The target was a LuxR family transcriptional regulator from Actinomycetes, possibly a single domain of the full protein. The site combined helical surface with adjoining loops and the chain's C-terminal end, and the binder was a nanobody.

Target sequence: MTTPPTAPLLSRQDLTLLSLIAGGLQLDVVARRLGVSERTLRRRVRRVCDRIGVIAPIEAVVWAVRRGLI

Starting nanobody: QVQLVETGGGLVQAGGSLRLSCAASGRTFSKYNMAWFRQAPGTEREFVALILSDGSTYYADSVKGRFVISRDNDKNMAYLQMNSLKSEDTAIYYCGAVRYLVRDYYDDEEVYAYWGQGTQVTVSS

Here is the predicted structure of the unmutated complex.
């Protein structure tokens, strides 16, 4: 039995994080943009990678690009 | 890094026209997606128009048919031609840019990486 459209695997905030990193913004700039510490940002990146089953942040960027999400 | 500077704002009578320009620094302007947002006092920035690196355009319903976004990659410029201006168009207009656009949220200011300082547009009745 299917439910209403399933929530996206990555949130808007997750995709924005990947987008900014892929575009070359420094991590401290990204963290400041999101209102978090750089340590918190690195944890979010790790969580994104874990959620989609990849190890390195570049793999997450590729994953999102291939799906047309970014 | 990309730096953006908006020009062309000013005072204009209702029904009039105005053209805004966004000058971008950097070698790779042609790879960037460019957008205009606007902000009236006491509100959040509101999406106005988007032009993708491939030239495709998108508009907020409130400006569709009146505003035209364009770009000139040779000059590192984006433009917003505003026609049939109304008092509700009064705002500070901001140029934004991002290389990898979060496709489903293009109207959300959070998905843009770089911003200019804005240019004031005031439409008098």

All structures and binding effects described here were computed, and none was measured in an experiment. Numbering runs sequentially along each chain, without an antibody scheme.

The starting nanobody used CDR3 to reach target residues from Arg12 to Arg33, along with Leu69 and Ile70. It served as the first reference, meaning the best design so far, on which each step was built and against which it was judged.

Step 1 introduced p.Asp108Glu, and predicted affinity fell sharply. Binder Asp108 in CDR3 had rested against target Arg12 in a salt bridge, whereas the variant could not be placed reliably. Glutamate keeps the charge but adds a methylene, so the reach of this acid probably mattered.

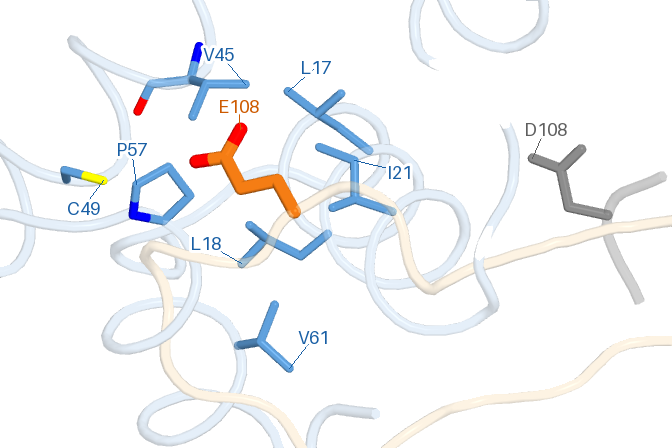
p.Asp108Glu overlaid on the reference pose, with the old side chain gray, the new one orange and target residues, including Leu17, Leu18 and Ile21, blue. The close-ups each come from a single predicted structure, whose polar contacts are dashed; the text follows the consensus of the predictions, so the two can differ.

Step 2, p.Glu110Tyr + p.Val111Asp, ranked far lower. Both CDR3 residues had grazed target Thr16, with the valine also near target Ser19, and no dependable binding mode emerged afterward. A bulky ring or a partly buried charge might have been responsible, but the two were not separated.

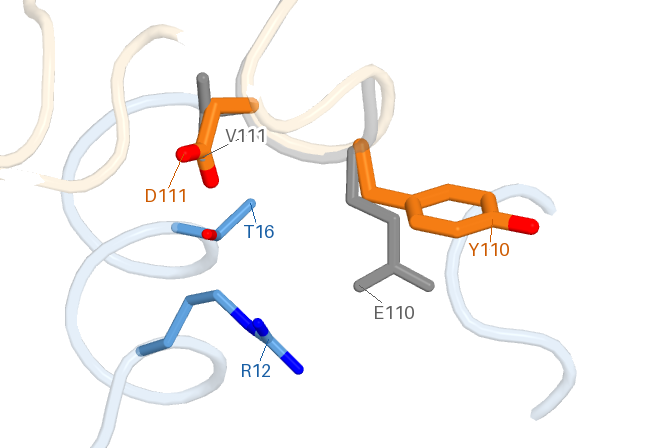
p.Glu110Tyr + p.Val111Asp overlaid on the reference pose, with target Arg12 and Thr16.

In step 3, p.Tyr100Thr + p.Glu110Tyr was expected to reduce affinity greatly. Binder Tyr100 in CDR3 had lain against target Ser19, Ala22, Gly23 and Ile70, its backbone hydrogen-bonded to that serine. The variant's placement was uncertain. Threonine could hardly cover the same surface, although p.Glu110Tyr, shared with the previous step, was also a plausible cause.

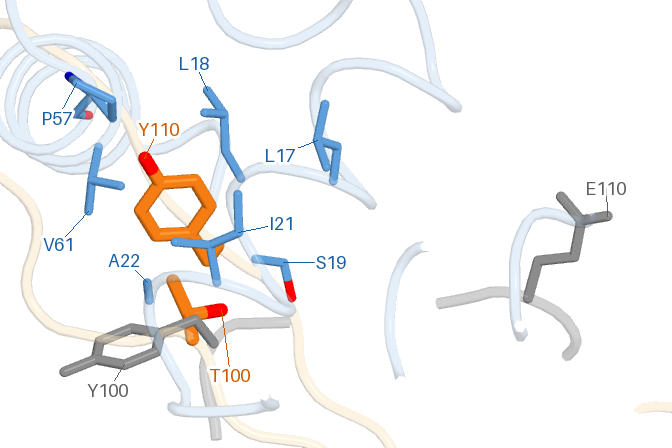
p.Tyr100Thr + p.Glu110Tyr overlaid on the reference pose, with target residues including Ser19 and Ala22.

With p.Arg99Phe + p.Tyr100Phe in step 4, predicted affinity rose. Binder Phe100 kept the tyrosine's contacts and added target Val65, while its CDR3 neighbor Phe99 only brushed target Gly23, as the arginine had. Removing the hydroxyl plausibly suited the nonpolar patch of target Ala22, Val65 and Ile70, though removing the arginine's charge may also have helped. Both mutations entered the reference.

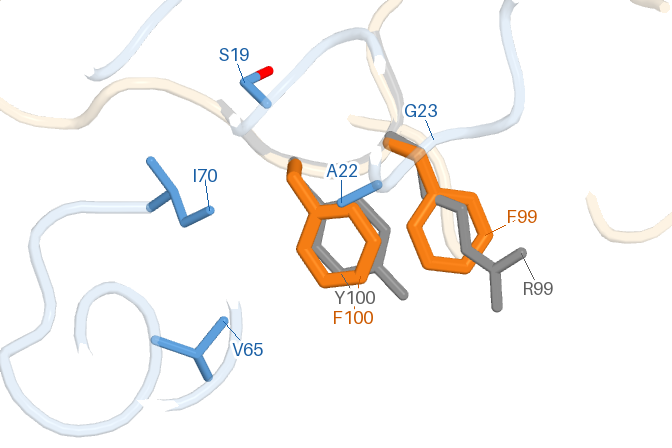
p.Arg99Phe + p.Tyr100Phe with target Ser19, Ala22, Gly23, Val65 and Ile70.

Step 5, p.Tyr112Arg, was predicted to destabilize the complex severely. Binder Tyr112 in CDR3 had hydrogen-bonded to target Arg33 through its backbone, and the variant found no convincing pose. Any side chain could in principle preserve that bond, so the cost may have come from losing the ring or bringing a positive charge near the target's arginine.

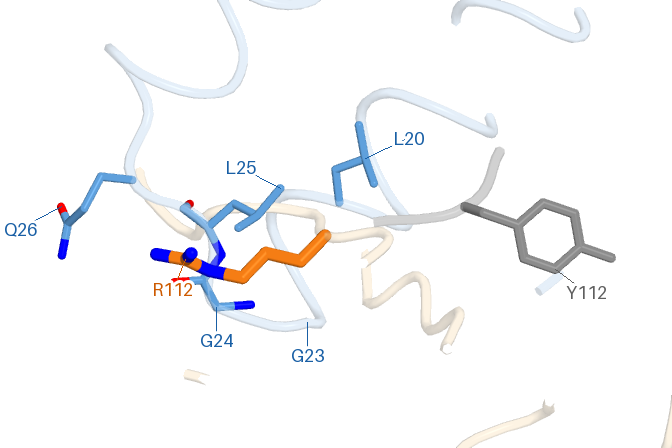
p.Tyr112Arg overlaid on the reference pose, with target residues including Leu20, Gly24 and Leu25.

Step 6 brought p.Tyr32Leu + p.Val98Asn, which was expected to enhance affinity. Binder position 32 in CDR1 had no lasting target contact before or after. In CDR3, Val98 had only skimmed target Ser19, whereas the Asn98 amide hydrogen-bonded to that residue's backbone. Nearby, binder Phe99 settled against target Gly23 and binder Tyr114 bonded to the same glycine's backbone, while binder Phe100 gave up its contacts with target Ser19 and Gly23. The new polar anchor offered the most direct explanation, but an indirect CDR1 effect remained possible. Both mutations were carried forward.

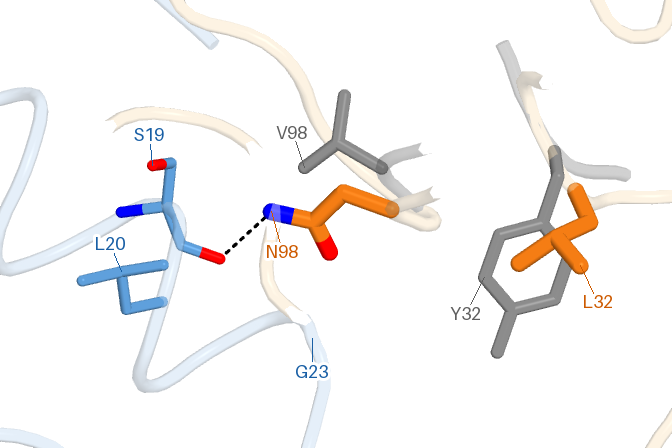
p.Tyr32Leu + p.Val98Asn with target Ser19, Leu20 and Gly23.

After p.Arg27Phe + p.Phe100Ile in step 7, predicted affinity was much lower. Binder Arg27 in CDR1 had lightly touched target Ala22, Gly23 and Gly24, and binder Phe100 had covered the nonpolar patch. No trustworthy complex was obtained. Branched isoleucine may have been a poor substitute for a flat ring, though the CDR1 mutation could have contributed.

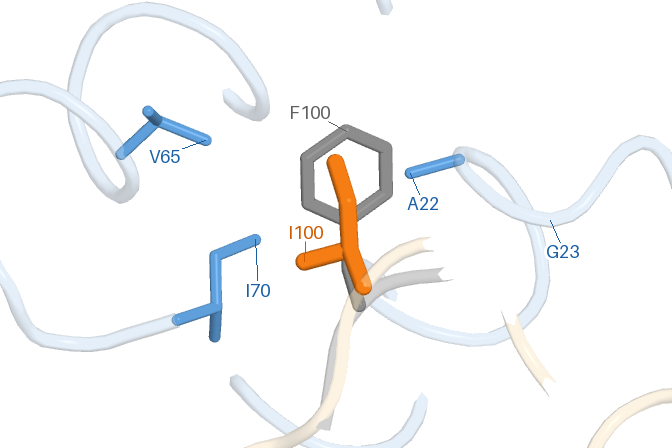
p.Phe100Ile with target Ala22, Gly23, Val65 and Ile70.

Step 8, p.Arg103Ser, ranked far lower than the reference. This CDR3 position kept its main-chain hydrogen bond with the backbone of target Leu69, and serine added a bond to the backbone of target Gly68. The arginine's packing against target Leu69 disappeared, however. The new bond apparently could not make up for a long, charged side chain.

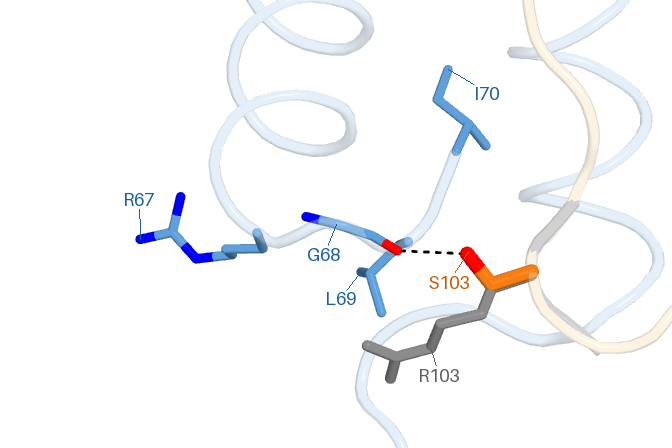
p.Arg103Ser with target Arg67, Gly68, Leu69 and Ile70.

In step 9, p.Val111Thr was predicted to stabilize the complex. Binder Val111 had made only glancing contact with target Thr16, Ser19 and Leu20. Threonine hydrogen-bonded to that serine, and binder Val102 regained packing against target Thr16. Because threonine has nearly the shape of valine, it probably supplied a polar partner without crowding the loop. This variant became the reference.

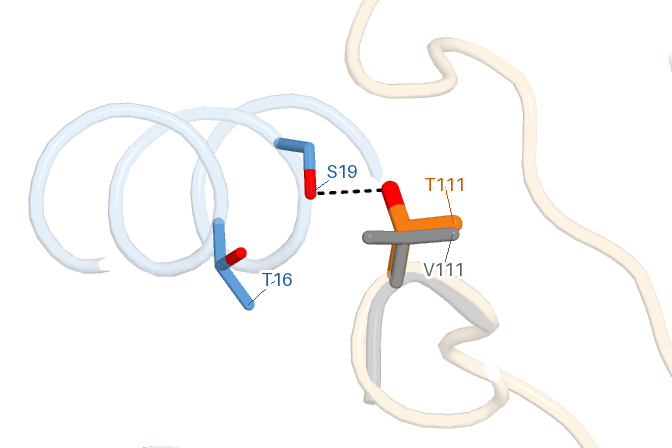
p.Val111Thr with target Thr16 and Ser19.

Step 10 combined p.Thr111Pro + p.Tyr112Ile, and predicted affinity fell steeply. These binder positions had hydrogen-bonded to target Ser19 and Arg33, respectively, and the variant had no well-defined placement. Proline removes the hydroxyl and restricts the backbone, which might also have disturbed the neighboring bond, but isoleucine's share was unknown.

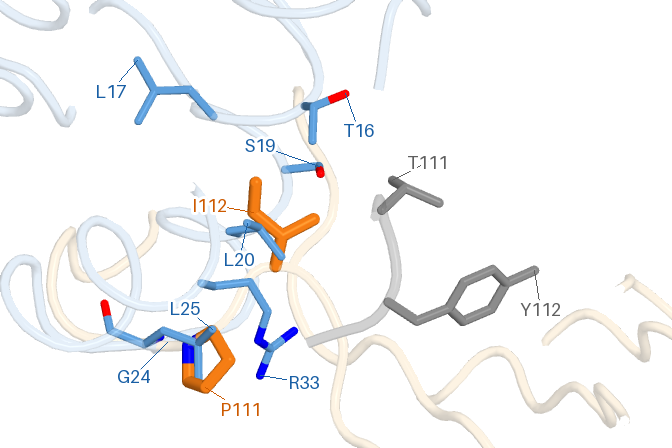
p.Thr111Pro + p.Tyr112Ile overlaid on the reference pose, with target residues including Ser19, Leu20 and Arg33.

Step 11, p.Tyr105Thr + p.Ala113Val, was expected to reduce affinity substantially. In CDR3, Tyr105 had leaned on target Arg12, while Ala113 had sat against target Leu25 and bonded through its backbone to target Arg33. The resulting pose was unreliable. Either lost aromatic packing or extra bulk in the alanine's space could have been the cause.

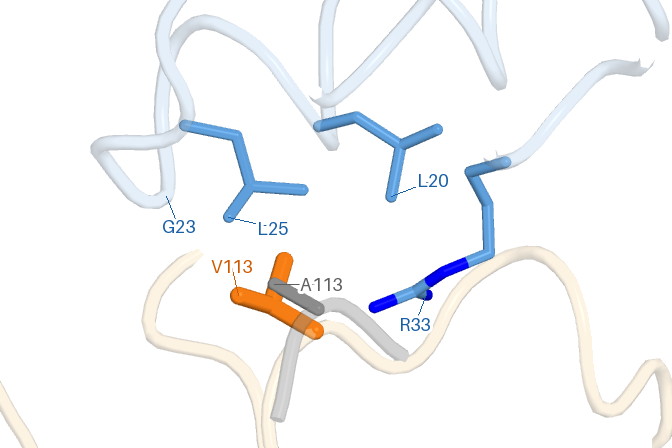
p.Ala113Val with target Leu20, Gly23, Leu25 and Arg33.

With p.Arg103His in step 12, predicted affinity was lower. Histidine preserved the arginine's packing on target Gly68 and Leu69 and the main-chain bond to the latter. It also bonded to the backbone of target Gly68 and reached target Ile70, while binder Asp108 gained packing on target Arg12. These contacts did not explain the decline. Taken with the serine result, it suggested that arginine's charge or length mattered.

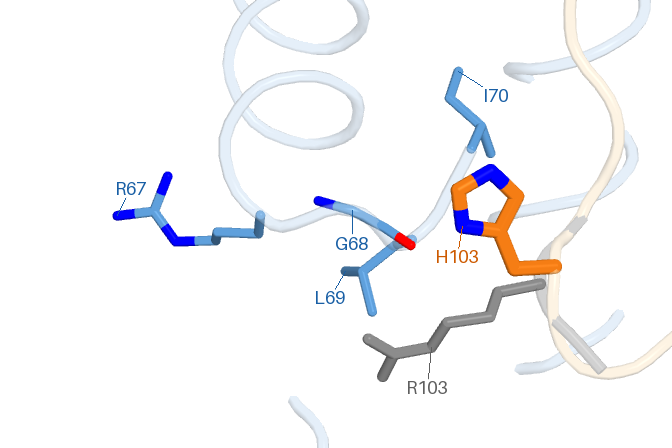
p.Arg103His with target Arg67, Gly68, Leu69 and Ile70.

Step 13, p.Glu110Gln + p.Thr111Arg, was predicted to destabilize the complex strongly. Binder Glu110 had been at the fringe of target Thr16 and Leu20, while binder Thr111 had bonded to target Ser19. The variant could not be positioned with confidence. Arginine was probably too large for the threonine's place, although the lost negative charge next door might also have counted.

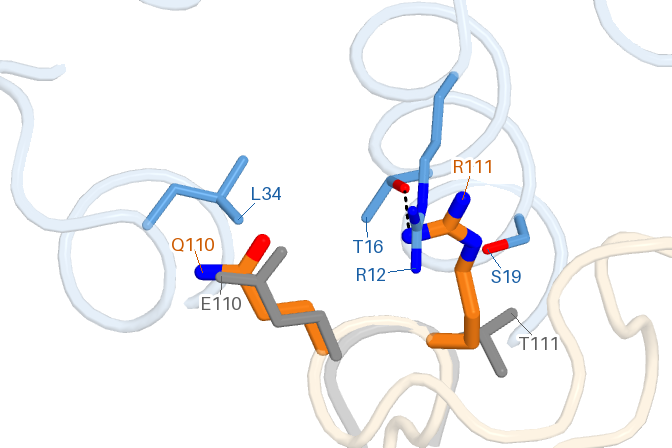
p.Glu110Gln + p.Thr111Arg with target Arg12, Thr16, Ser19 and Leu34.

In step 14, p.Leu101Arg + p.Tyr112Phe ranked much lower. CDR3 position 101 stayed in marginal contact with target Leu69 and Ile70, but binder Phe112 lacked the backbone bond to target Arg33. Binder Phe100 left target Ile70 and recovered its earlier contacts with target Ser19 and Gly23. Binder Asn98 lost its bond to that serine, and binder Val102 its packing on target Thr16. The loop seemed to have shifted, and either mutation could have moved it.

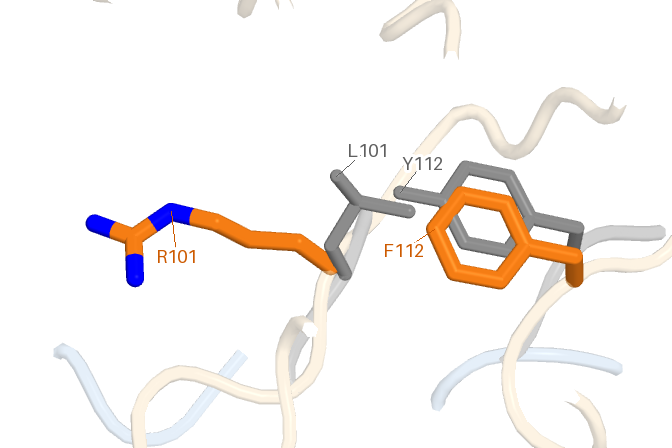
p.Leu101Arg + p.Tyr112Phe, with no target residue near enough to be drawn.

Step 15 made p.Phe100Trp, and predicted affinity fell. Tryptophan met target Ala22, Val65 and Ile70 just as phenylalanine had, so the contacts gave no clear reason. The larger ring may have fitted the patch less comfortably.

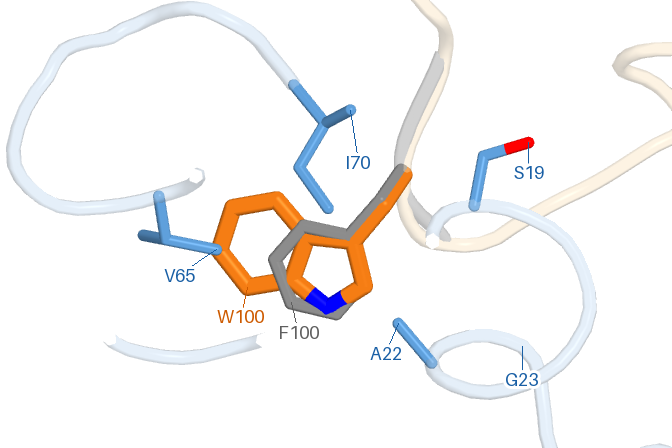
p.Phe100Trp with target Ser19, Ala22, Gly23, Val65 and Ile70.

For p.Tyr105Asn + p.Tyr114Thr in step 16, predicted affinity was far lower. Binder Tyr105 had packed against target Arg12, and Tyr114, also in CDR3, had lain on target Leu25 while bonding to the backbone of target Gly23. No credible pose remained. The shorter side chains probably could not span those distances, though neither mutation was tested alone.

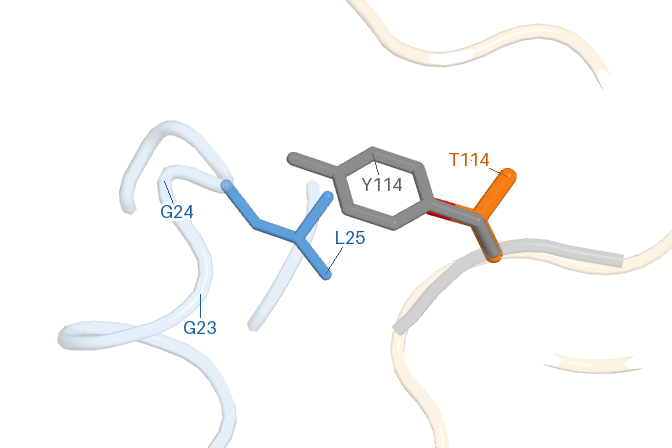
p.Tyr114Thr overlaid on the reference pose, with target Gly23, Gly24 and Leu25.

Step 17, p.Thr111Asn, was expected to reduce affinity. The hydrogen bond to target Ser19 gave way to faint contact with target Thr16, Ser19 and Leu20, and binder Ar103's packing on target Gly68 was lost. Polarity alone was apparently insufficient, and threonine's compact shape and hydroxyl position seemed to matter.

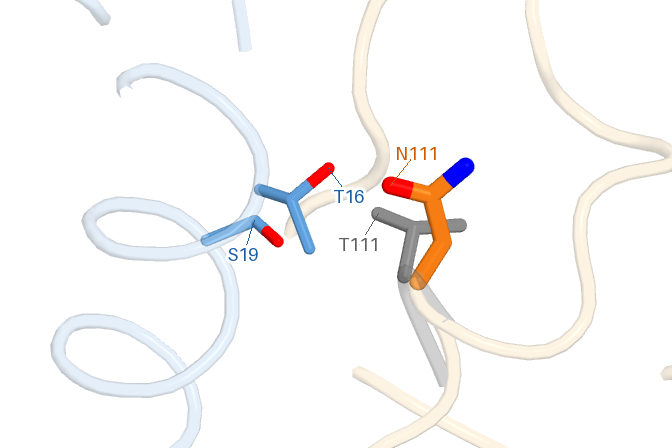
p.Thr111Asn with target Thr16 and Ser19.

The best design overall was the reference from step 9, carrying p.Tyr32Leu + p.Val98Asn + p.Arg99Phe + p.Tyr100Phe + p.Val111Thr. It ranked far higher than the starting nanobody, and its interface was predicted with confidence.

Final nanobody: QVQLVETGGGLVQAGGSLRLSCAASGRTFSKLNMAWFRQAPGTEREFVALILSDGSTYYADSVKGRFVISRDNDKNMAYLQMNSLKSEDTAIYYCGANFFLVRDYYDDEETYAYWGQGTQVTVSS

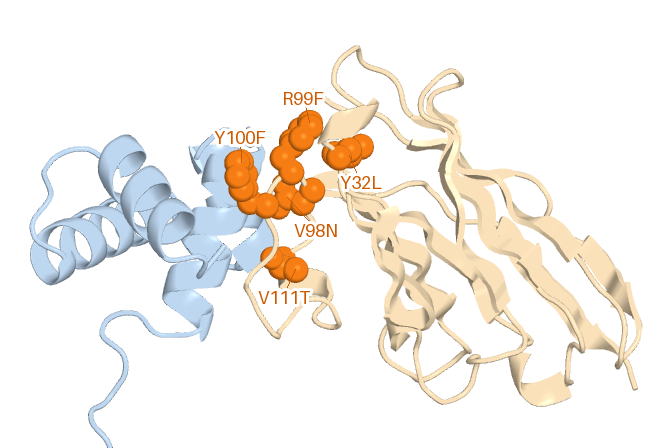
The whole final complex, with the target pale blue, the binder pale orange and side chains that differ from the start as orange spheres.

The predictions favored an interface carried by CDR3. At binder position 100 they preferred phenylalanine over the nonpolar patch of target Ala22, Val65 and Ile70. Target Ser19 was best served by small polar partners, binder Thr111 and Asn98, although only the threonine's benefit was isolated. Binder Tyr105 and the short acid Asp108 held target Arg12, binder Val102 covered target Leu15 and Thr16, and the long, cationic binder Arg103 lay along target Gly68 and Leu69. Binder Phe99, Ala113 and Tyr114 supplied packing around target Gly23 and Leu25, while the backbones of binder Tyr112 and Ala113 engaged target Arg33.

On the binder, the predictions disfavored a longer acid at 108, tryptophan at 100, serine or histidine at 103, asparagine at 111 and arginine at 112. Paired mutations argued less directly against removing the rings at 100, 105, 112 or 114, enlarging Ala113, replacing Glu110, or putting proline or a charge at 111. Overall they favored closely sized side chains with well-placed polar groups, and added contacts alone did not ensure higher predicted affinity.